# Designing a minibinder against flavodoxin

The target is flavodoxin from an uncultured Dialister species: MKEKIGILYYSLSGHTKKIAEEIKAVTGGDLIPISTVKAYPADYEELVEKGQEEVEKGIMPALLDVPNLSSYTFLFAGSPTWWYTMAPAMKSFLSGGNLAGKKMAFFTTHEGWPGKGPSHMASLAKKGKALVQGEGLAVRFSGSRQVTPAEEVRSWAADVSE

The starting binder is: DEIREALEELREAIENREPEKVREWLREYREDYRDPEFMRALTEMLRRLSEEDQDVLYEIIKDDPEFRRVKRSLLANNLF

The two are predicted to dock like this:
């Protein structure tokens, strides 16, 4: 049976987008970027402070137009790791979306401190009655360099979407 | 040297599950957090910890306002 696969992701600097593209390469899924209505500050220190505040306060920012996802039977959802968990944009999506009956798998990107993003995302998706598939994947970067090999990402994506 | 010895004290307190020693360490070295060489060495040591040991440190600092700045210094790079 062939799934219609979407690959939904939030990416701040492009690392999470890169992993979404690797998943597309093996699954053929559609890339579905999400973004916040209000952009985060461009200044590094302001960005970090805003992000820390939003995670600490459980803020769920408004998202720019999320497309209709009803045609997807399988959805990957990916986020950078913000203070041990998913980015606020991904929290907004998972808390507000109609996920019932969708098969879902989760991935994150991080700089050496994986945290609990994938399990937190799975927990939110389960509250929305999604059918969580397999274990999530935390993908490590060191600066611009992907440390977790791309073949590991692709193997994981094939396994959880089979 | 002095940085290496300080970091070993923290690593041992984490591995031995001694949260009050971890908190005392974090307070003792708070003025060193603005030293880039110190923070680079600290960050590298912590990245080499097991996930379980990283969880121990996170549980100590996650909700304590006293450690908000060090939490930022350790985790901000993950945003990218």
């Amino acid at each position: 049976m062939k799934e219609k696969i979407g690959i939904l992701y939030y990416s701040l600097s492009g690392h999470t987008k890169k992993i979404a593209e690797e998943i597309k390469a093996v699954t053929g899924g559609d890339l579905i970027p999400i973004s916040t209505v209000k952009a985060y500050p461009a200044d590094y220190e302001e960005l970090v402070e805003k992000g820390q505040e939003e995670v600490e306060k459980g803020i769920m920012p408004a998202l720019l137009d999320v497309p209709n996802l009803s045609s997807y039977t399988f959805l990957f959802a990916g986020s950078p790791t913000w203070w041990y968990t998913m980015a606020p944009a991904m929290k907004s999506f998972l808390s507000g979306g109609n996920l019932a009956g969708k098969k879902m798998a989760f991935f994150t990107t991080h700089e050496g401190w994986p945290g609990k993003g994938p399990s937190h995302m799975a927990s939110l998706a389960k509250k929305g009655k999604a059918l969580v598939q397999g274990e999530g994947l935390a993908v490590r970067f060191s600066g611009s360099r992907q440390v977790t090999p791309a073949e590991e990402v692709r193997s994981w994506a094939a396994d959880v979407s089979e | 040297d002095e940085i290496r010895e300080a970091l070993e004290e923290l690593r041992e307190a984490i591995e031995n599950r001694e949260p009050e020693k971890v908190r005392e360490w974090l307070r003792e070295y708070r003025e060193d957090y603005r030293d880039p060489e110190f923070m680079r060495a600290l960050t590298e040591m912590l990245r080499r910890l097991s996930e379980e040991d990283q969880d121990v440190l996170y549980e100590i600092i996650k909700d304590d306002p006293e450690f908000r700045r060090v939490k930022r210094s350790l985790l901000a790079n993950n945003l990218f």

All structures here, and all judgments of whether an edit helps, harms or preserves binding, are computed rather than measured.

Mutant 1. The Leu79 to Met variant looks, in prediction, like a better binder than the starting design. In binder helix 5, leucine rests against target Val48, Trp82 and Trp83, with its backbone hydrogen-bonded to Trp82. Methionine keeps all of this and also reaches target Leu47, so its longer, flexible chain probably fills this hydrophobic pocket better. This mutant becomes the current lead.

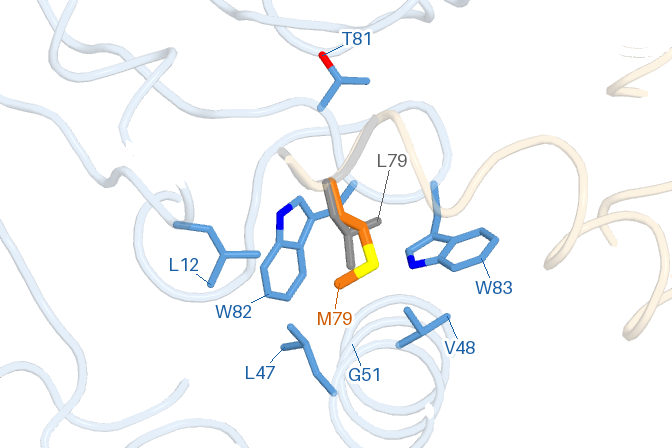
Leu79 to Met, with the old side chain in gray, the new one in orange, and target residues including Leu47, Val48, Trp82 and Trp83 in blue. These views use one predicted model apiece and draw its polar contacts as dashes; the text follows the consensus of the predictions, so the two can differ.

Mutant 2. Combining Asp55 to Trp, Tyr58 to Glu, Arg68 to Ile and Lys71 to Ile produces far looser predicted binding than the current lead. In binder helix 4, position 55 loses its hold on target Tyr84 and Lys116, while position 58 trades a hydrogen bond to the target backbone at Trp83 for one at Gly115. In helix 5, the isoleucines cannot replace the salt bridges to target Glu49 and Glu56. No single edit can be blamed, and none is kept.

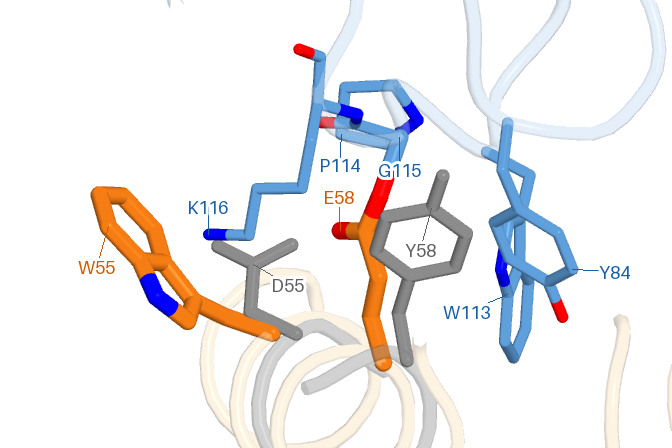
Tyr58 to Glu and Asp55 to Trp near target Tyr84, Gly115 and Lys116, with the old binder laid onto the new pose.

Mutant 3. With Tyr58 to His, the modelled interface is likely worse than that of the current lead. Either ring lies against target Tyr84, but only tyrosine hydrogen-bonds to the backbone of target Trp83, presumably because it reaches farther. The salt bridge from binder Lys71 to target Glu56 also disappears. The lead is unchanged.

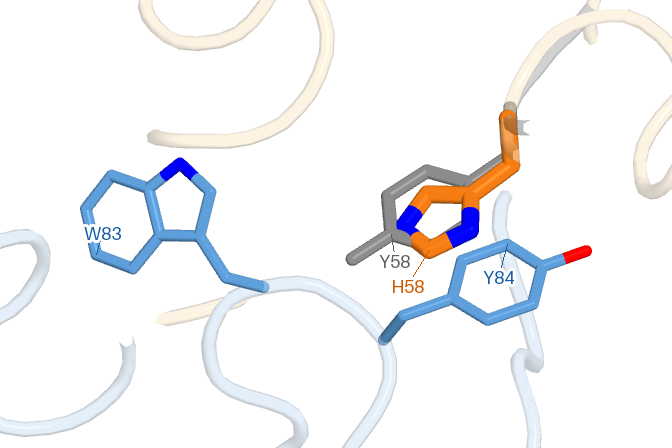
Tyr58 to His beside target Trp83 and Tyr84.

Mutant 4. Given Asp55 to Phe, binding is expected to be greatly diminished. Aspartate hydrogen-bonds to target Tyr84 through both side chain and backbone, and pairs with the charge of target Lys116. Phenylalanine merely leans on that lysine, which suggests that hydrophobic bulk is a poor substitute for these polar links. Asp55 stays.

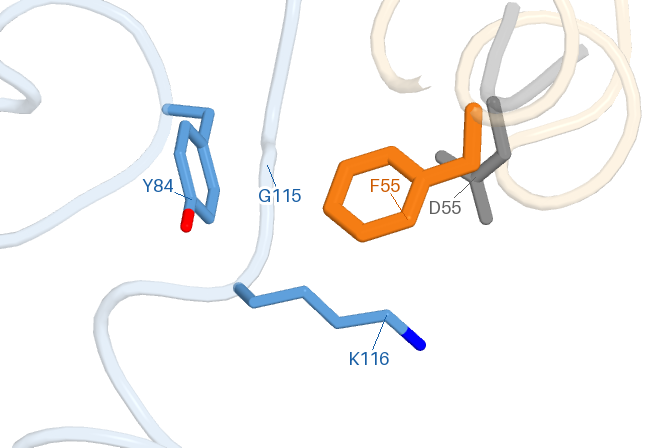
Asp55 to Phe with target Tyr84, Gly115 and Lys116.

Mutant 5. The Gln54 to Met variant is predicted to be a far worse binder than the current lead. This helix 4 position still touches target Trp113, but without the amide it loses its hydrogen bond to the backbone of target Gly112. Binder Arg47, Glu51 and Asp55 lose contacts too, so glutamine may help seat this whole stretch. The edit is dropped.

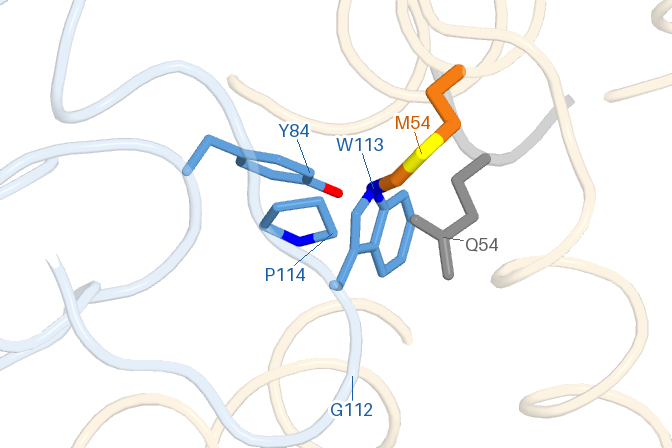
Gln54 to Met among target Tyr84, Gly112, Trp113 and Pro114.

Mutant 6. Met79 to Tyr, compared with the current lead, produces much looser modelled binding. Tyrosine gains a hydrogen bond to the backbone of target Val48 but gives up target Leu47. Next door, binder Phe80 loses its packing against target Ser13 and its backbone hydrogen bond to target His15. The rigid ring probably fits the pocket poorly and disturbs the binder's tip. Methionine is retained.

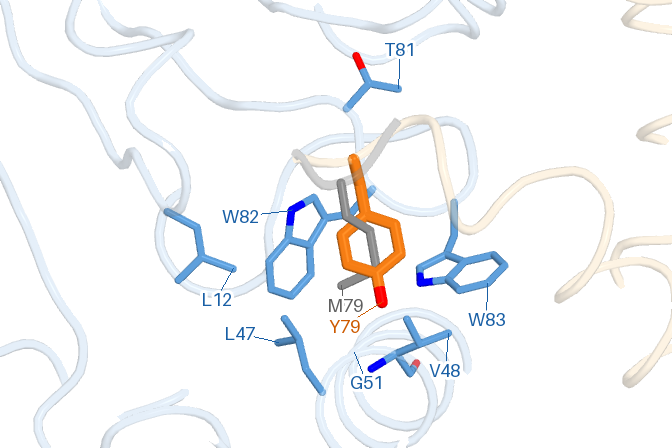
Met79 to Tyr with target Leu47, Val48, Trp82 and Trp83.

Mutant 7. For Lys71 to Arg, the computed interface is likely about equal to that of the current lead. Both positive side chains form a salt bridge from helix 5 to target Glu56, which may explain the tie. Packing against target Trp83 gives way to a hydrogen bond from the binder's backbone. The edit is not carried forward.

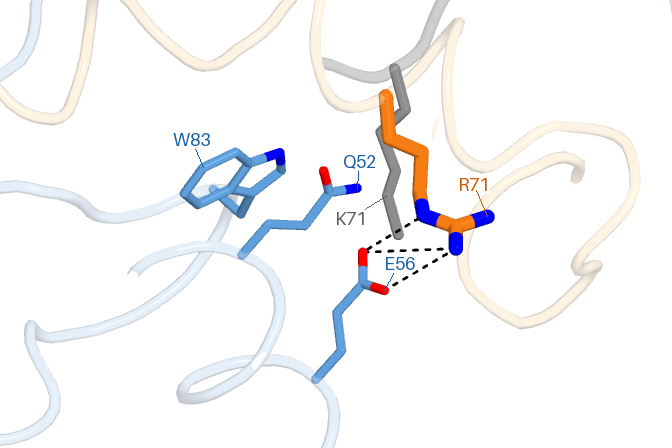
Lys71 to Arg near target Gln52, Glu56 and Trp83.

Mutant 8. Given Arg68 to Trp, Leu75 to Phe, Met79 to Leu and Phe80 to Met, expected binding falls far below that of the current lead. The original residues, in helix 5 and the terminal loop, supply salt bridges to target Glu49 and Glu56 and packing against target Tyr44, Trp82, Trp83 and Trp113. The mutant cannot be placed reliably on the target, so its contacts offer no explanation. All the edits are discarded.

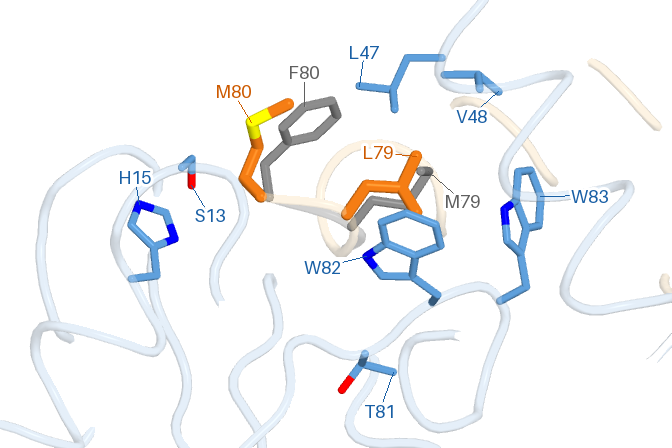
Met79 to Leu and Phe80 to Met with target Ser13, His15, Leu47 and Trp82.

Mutant 9. The Glu51 to Gln variant looks like a better binder than the current lead in the prediction. This helix 4 residue stays against target Pro114 and adds a hydrogen bond to the backbone of target Gly115. An amide can donate a hydrogen bond where a carboxylate cannot, which may outweigh losses elsewhere, including the salt bridge from binder Asp55 to target Lys116. Gln51 joins Met79 in the current lead.

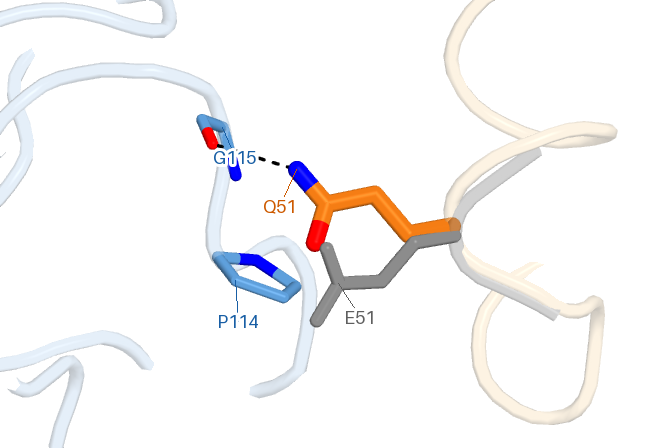
Glu51 to Gln beside target Pro114 and Gly115.

Mutant 10. Lys71 to Tyr produces looser predicted binding than the current lead. Tyrosine preserves the contact with target Trp83 but has no charge to pair with target Glu56. Binder Tyr58 also loses its hydrogen bond to the target backbone. These polar losses plausibly account for the decline, and the lead stands.

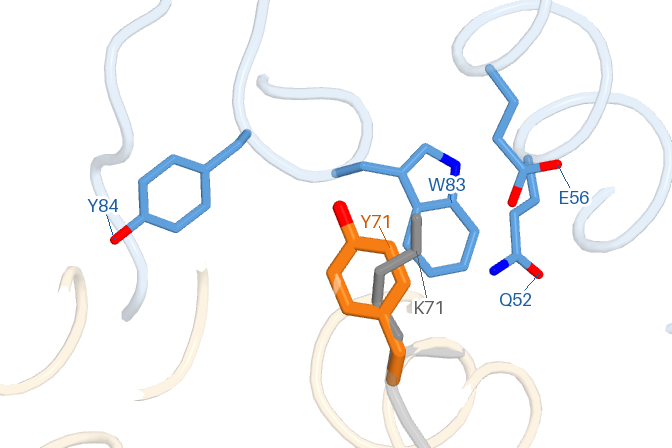
Lys71 to Tyr near target Glu56, Trp83 and Tyr84.

Mutant 11. With Arg68 to Asn, Arg72 to His, Asn77 to Gln and Asn78 to Ser, all in helix 5, the modelled interface is likely worse than that of the current lead. Removing the arginines removes their salt bridges to target Glu45, Glu49 and Glu56. Position 77 loses its hydrogen bond to target Tyr44, and the shorter serine at 78 no longer engages target Trp113. Any of these could contribute, and the set is left behind.

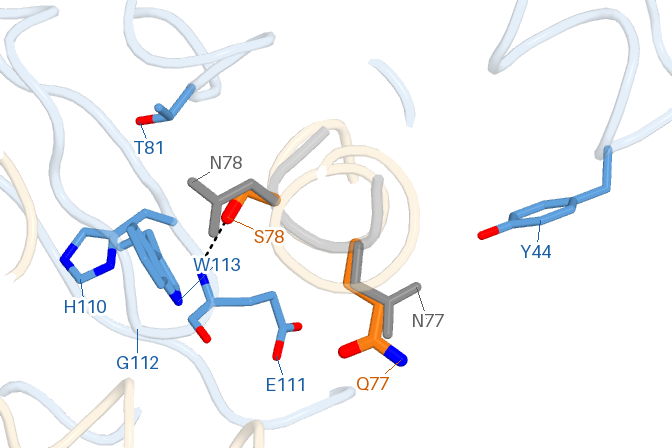
Asn78 to Ser and Asn77 to Gln with target Tyr44, His110, Glu111 and Trp113.

Mutant 12. Given Arg47 to Lys, Tyr58 to His, Lys71 to Tyr and Leu75 to Asn, binding is expected to improve on the current lead. In helix 3, Lys47 keeps the hydrogen bond to the backbone of target Glu111 but lacks arginine's salt bridge. In helix 5, Asn75 stays against target Trp83 and exchanges contact with target Trp113 for a hydrogen bond to the backbone of target Tyr84. Binder Gln51 also switches to Tyr84. Binder His58 and Tyr71 again forgo the polar links to target Trp83 and Glu56. Each was unfavorable alone, so their effect may depend on context or be offset by the other edits; credit cannot be assigned. The whole set enters the current lead.

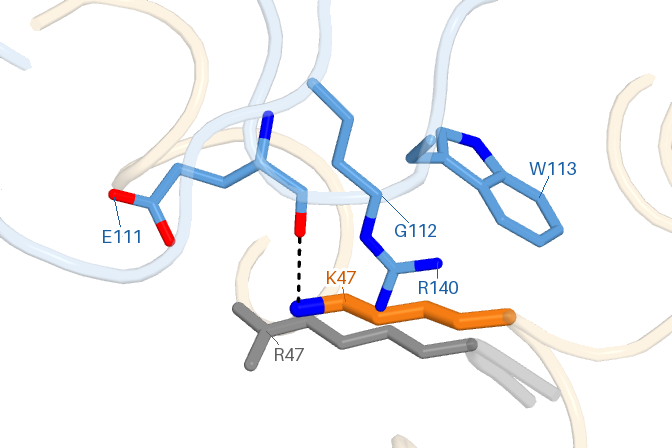
Arg47 to Lys with target Glu111, Gly112, Trp113 and Arg140.

Mutant 13. The variant with Leu46 to Trp, Asp55 to Tyr, Asn75 to Lys and Phe80 to Tyr is predicted to bind far worse than the current lead. Beforehand, Leu46 in binder helix 3 only grazes target Trp113, Asp55 and Asn75 hydrogen-bond to target Tyr84, and Phe80 nestles against target Leu12, Tyr44 and Leu47. No trustworthy bound arrangement emerges afterward. An aromatic ring at 55 recalls mutant 4, but the cause remains unresolved. None of the edits is kept.

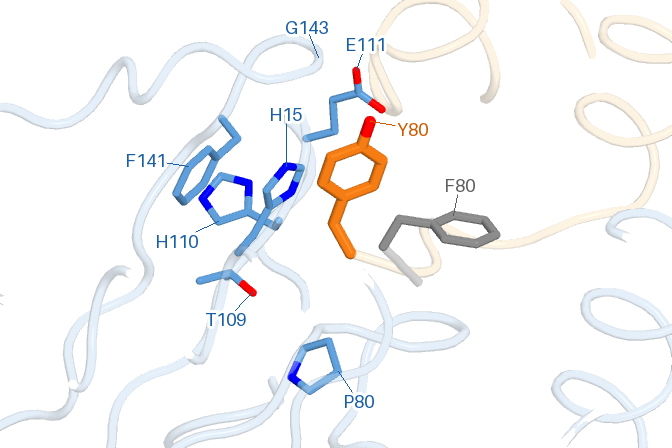
Phe80 to Tyr with target His15, Pro80, His110 and Phe141.

Mutant 14. Met79 to Leu, compared with the current lead, produces looser computed binding. Leucine touches target Leu47 this time but misses Val48, and binder Asn77 loses its hydrogen bond to target Tyr44. Together with mutant 1, this suggests that methionine's advantage lies in spanning both pocket residues at once. Met79 stays.

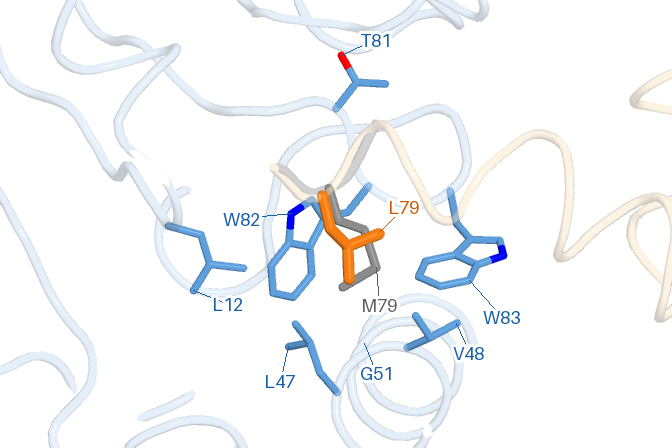
Met79 to Leu among target Leu47, Val48, Trp82 and Trp83.

Mutant 15. For Glu12 to Arg, the predicted interface is likely on a par with that of the current lead. Neither side chain at this helix 1 position makes lasting contact with the target, which probably explains why reversing the charge matters so little. The edit is not adopted.

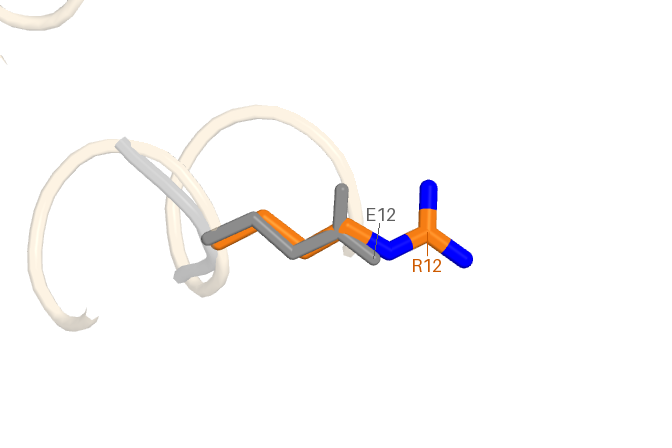
Glu12 to Arg, with no target residue near enough to be drawn.

The best design overall is mutant 12, which is predicted to bind far better than the start. It carries Arg47 to Lys, Glu51 to Gln, Tyr58 to His, Lys71 to Tyr, Leu75 to Asn and Leu79 to Met.

Its sequence is: DEIREALEELREAIENREPEKVREWLREYREDYRDPEFMRALTEMLKRLSQEDQDVLHEIIKDDPEFRRVYRSLNANNMF

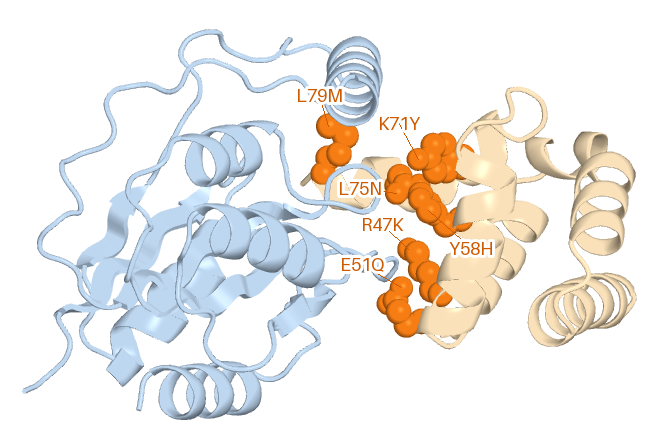
The whole final complex, with the target in pale blue, the binder in pale orange, and side chains that differ from the start as orange spheres.

Against this flavodoxin, the predictions favor a hydrophobic binder tip supported by well-placed polar groups. At the tip, flexible Met79 suits the pocket formed by target Leu47, Val48, Trp82 and Trp83 better than leucine or tyrosine does. Along binder helix 4, they favor amides at 51 and 54 and aspartate at 55, facing target Tyr84 and the loop around Trp113. Methionine at 54 and aromatic rings at 55 are best avoided.

The favored design also keeps binder Arg68 and Arg72 opposite the target's acidic helix, Asn77 and Asn78 as hydrogen-bonding partners, and Phe80 for packing, although these were changed only in groups. Binder Lys47, His58, Tyr71 and Asn75 are supported only as a set. Outside that set, the predictions prefer tyrosine at 58 and a positive side chain at 71.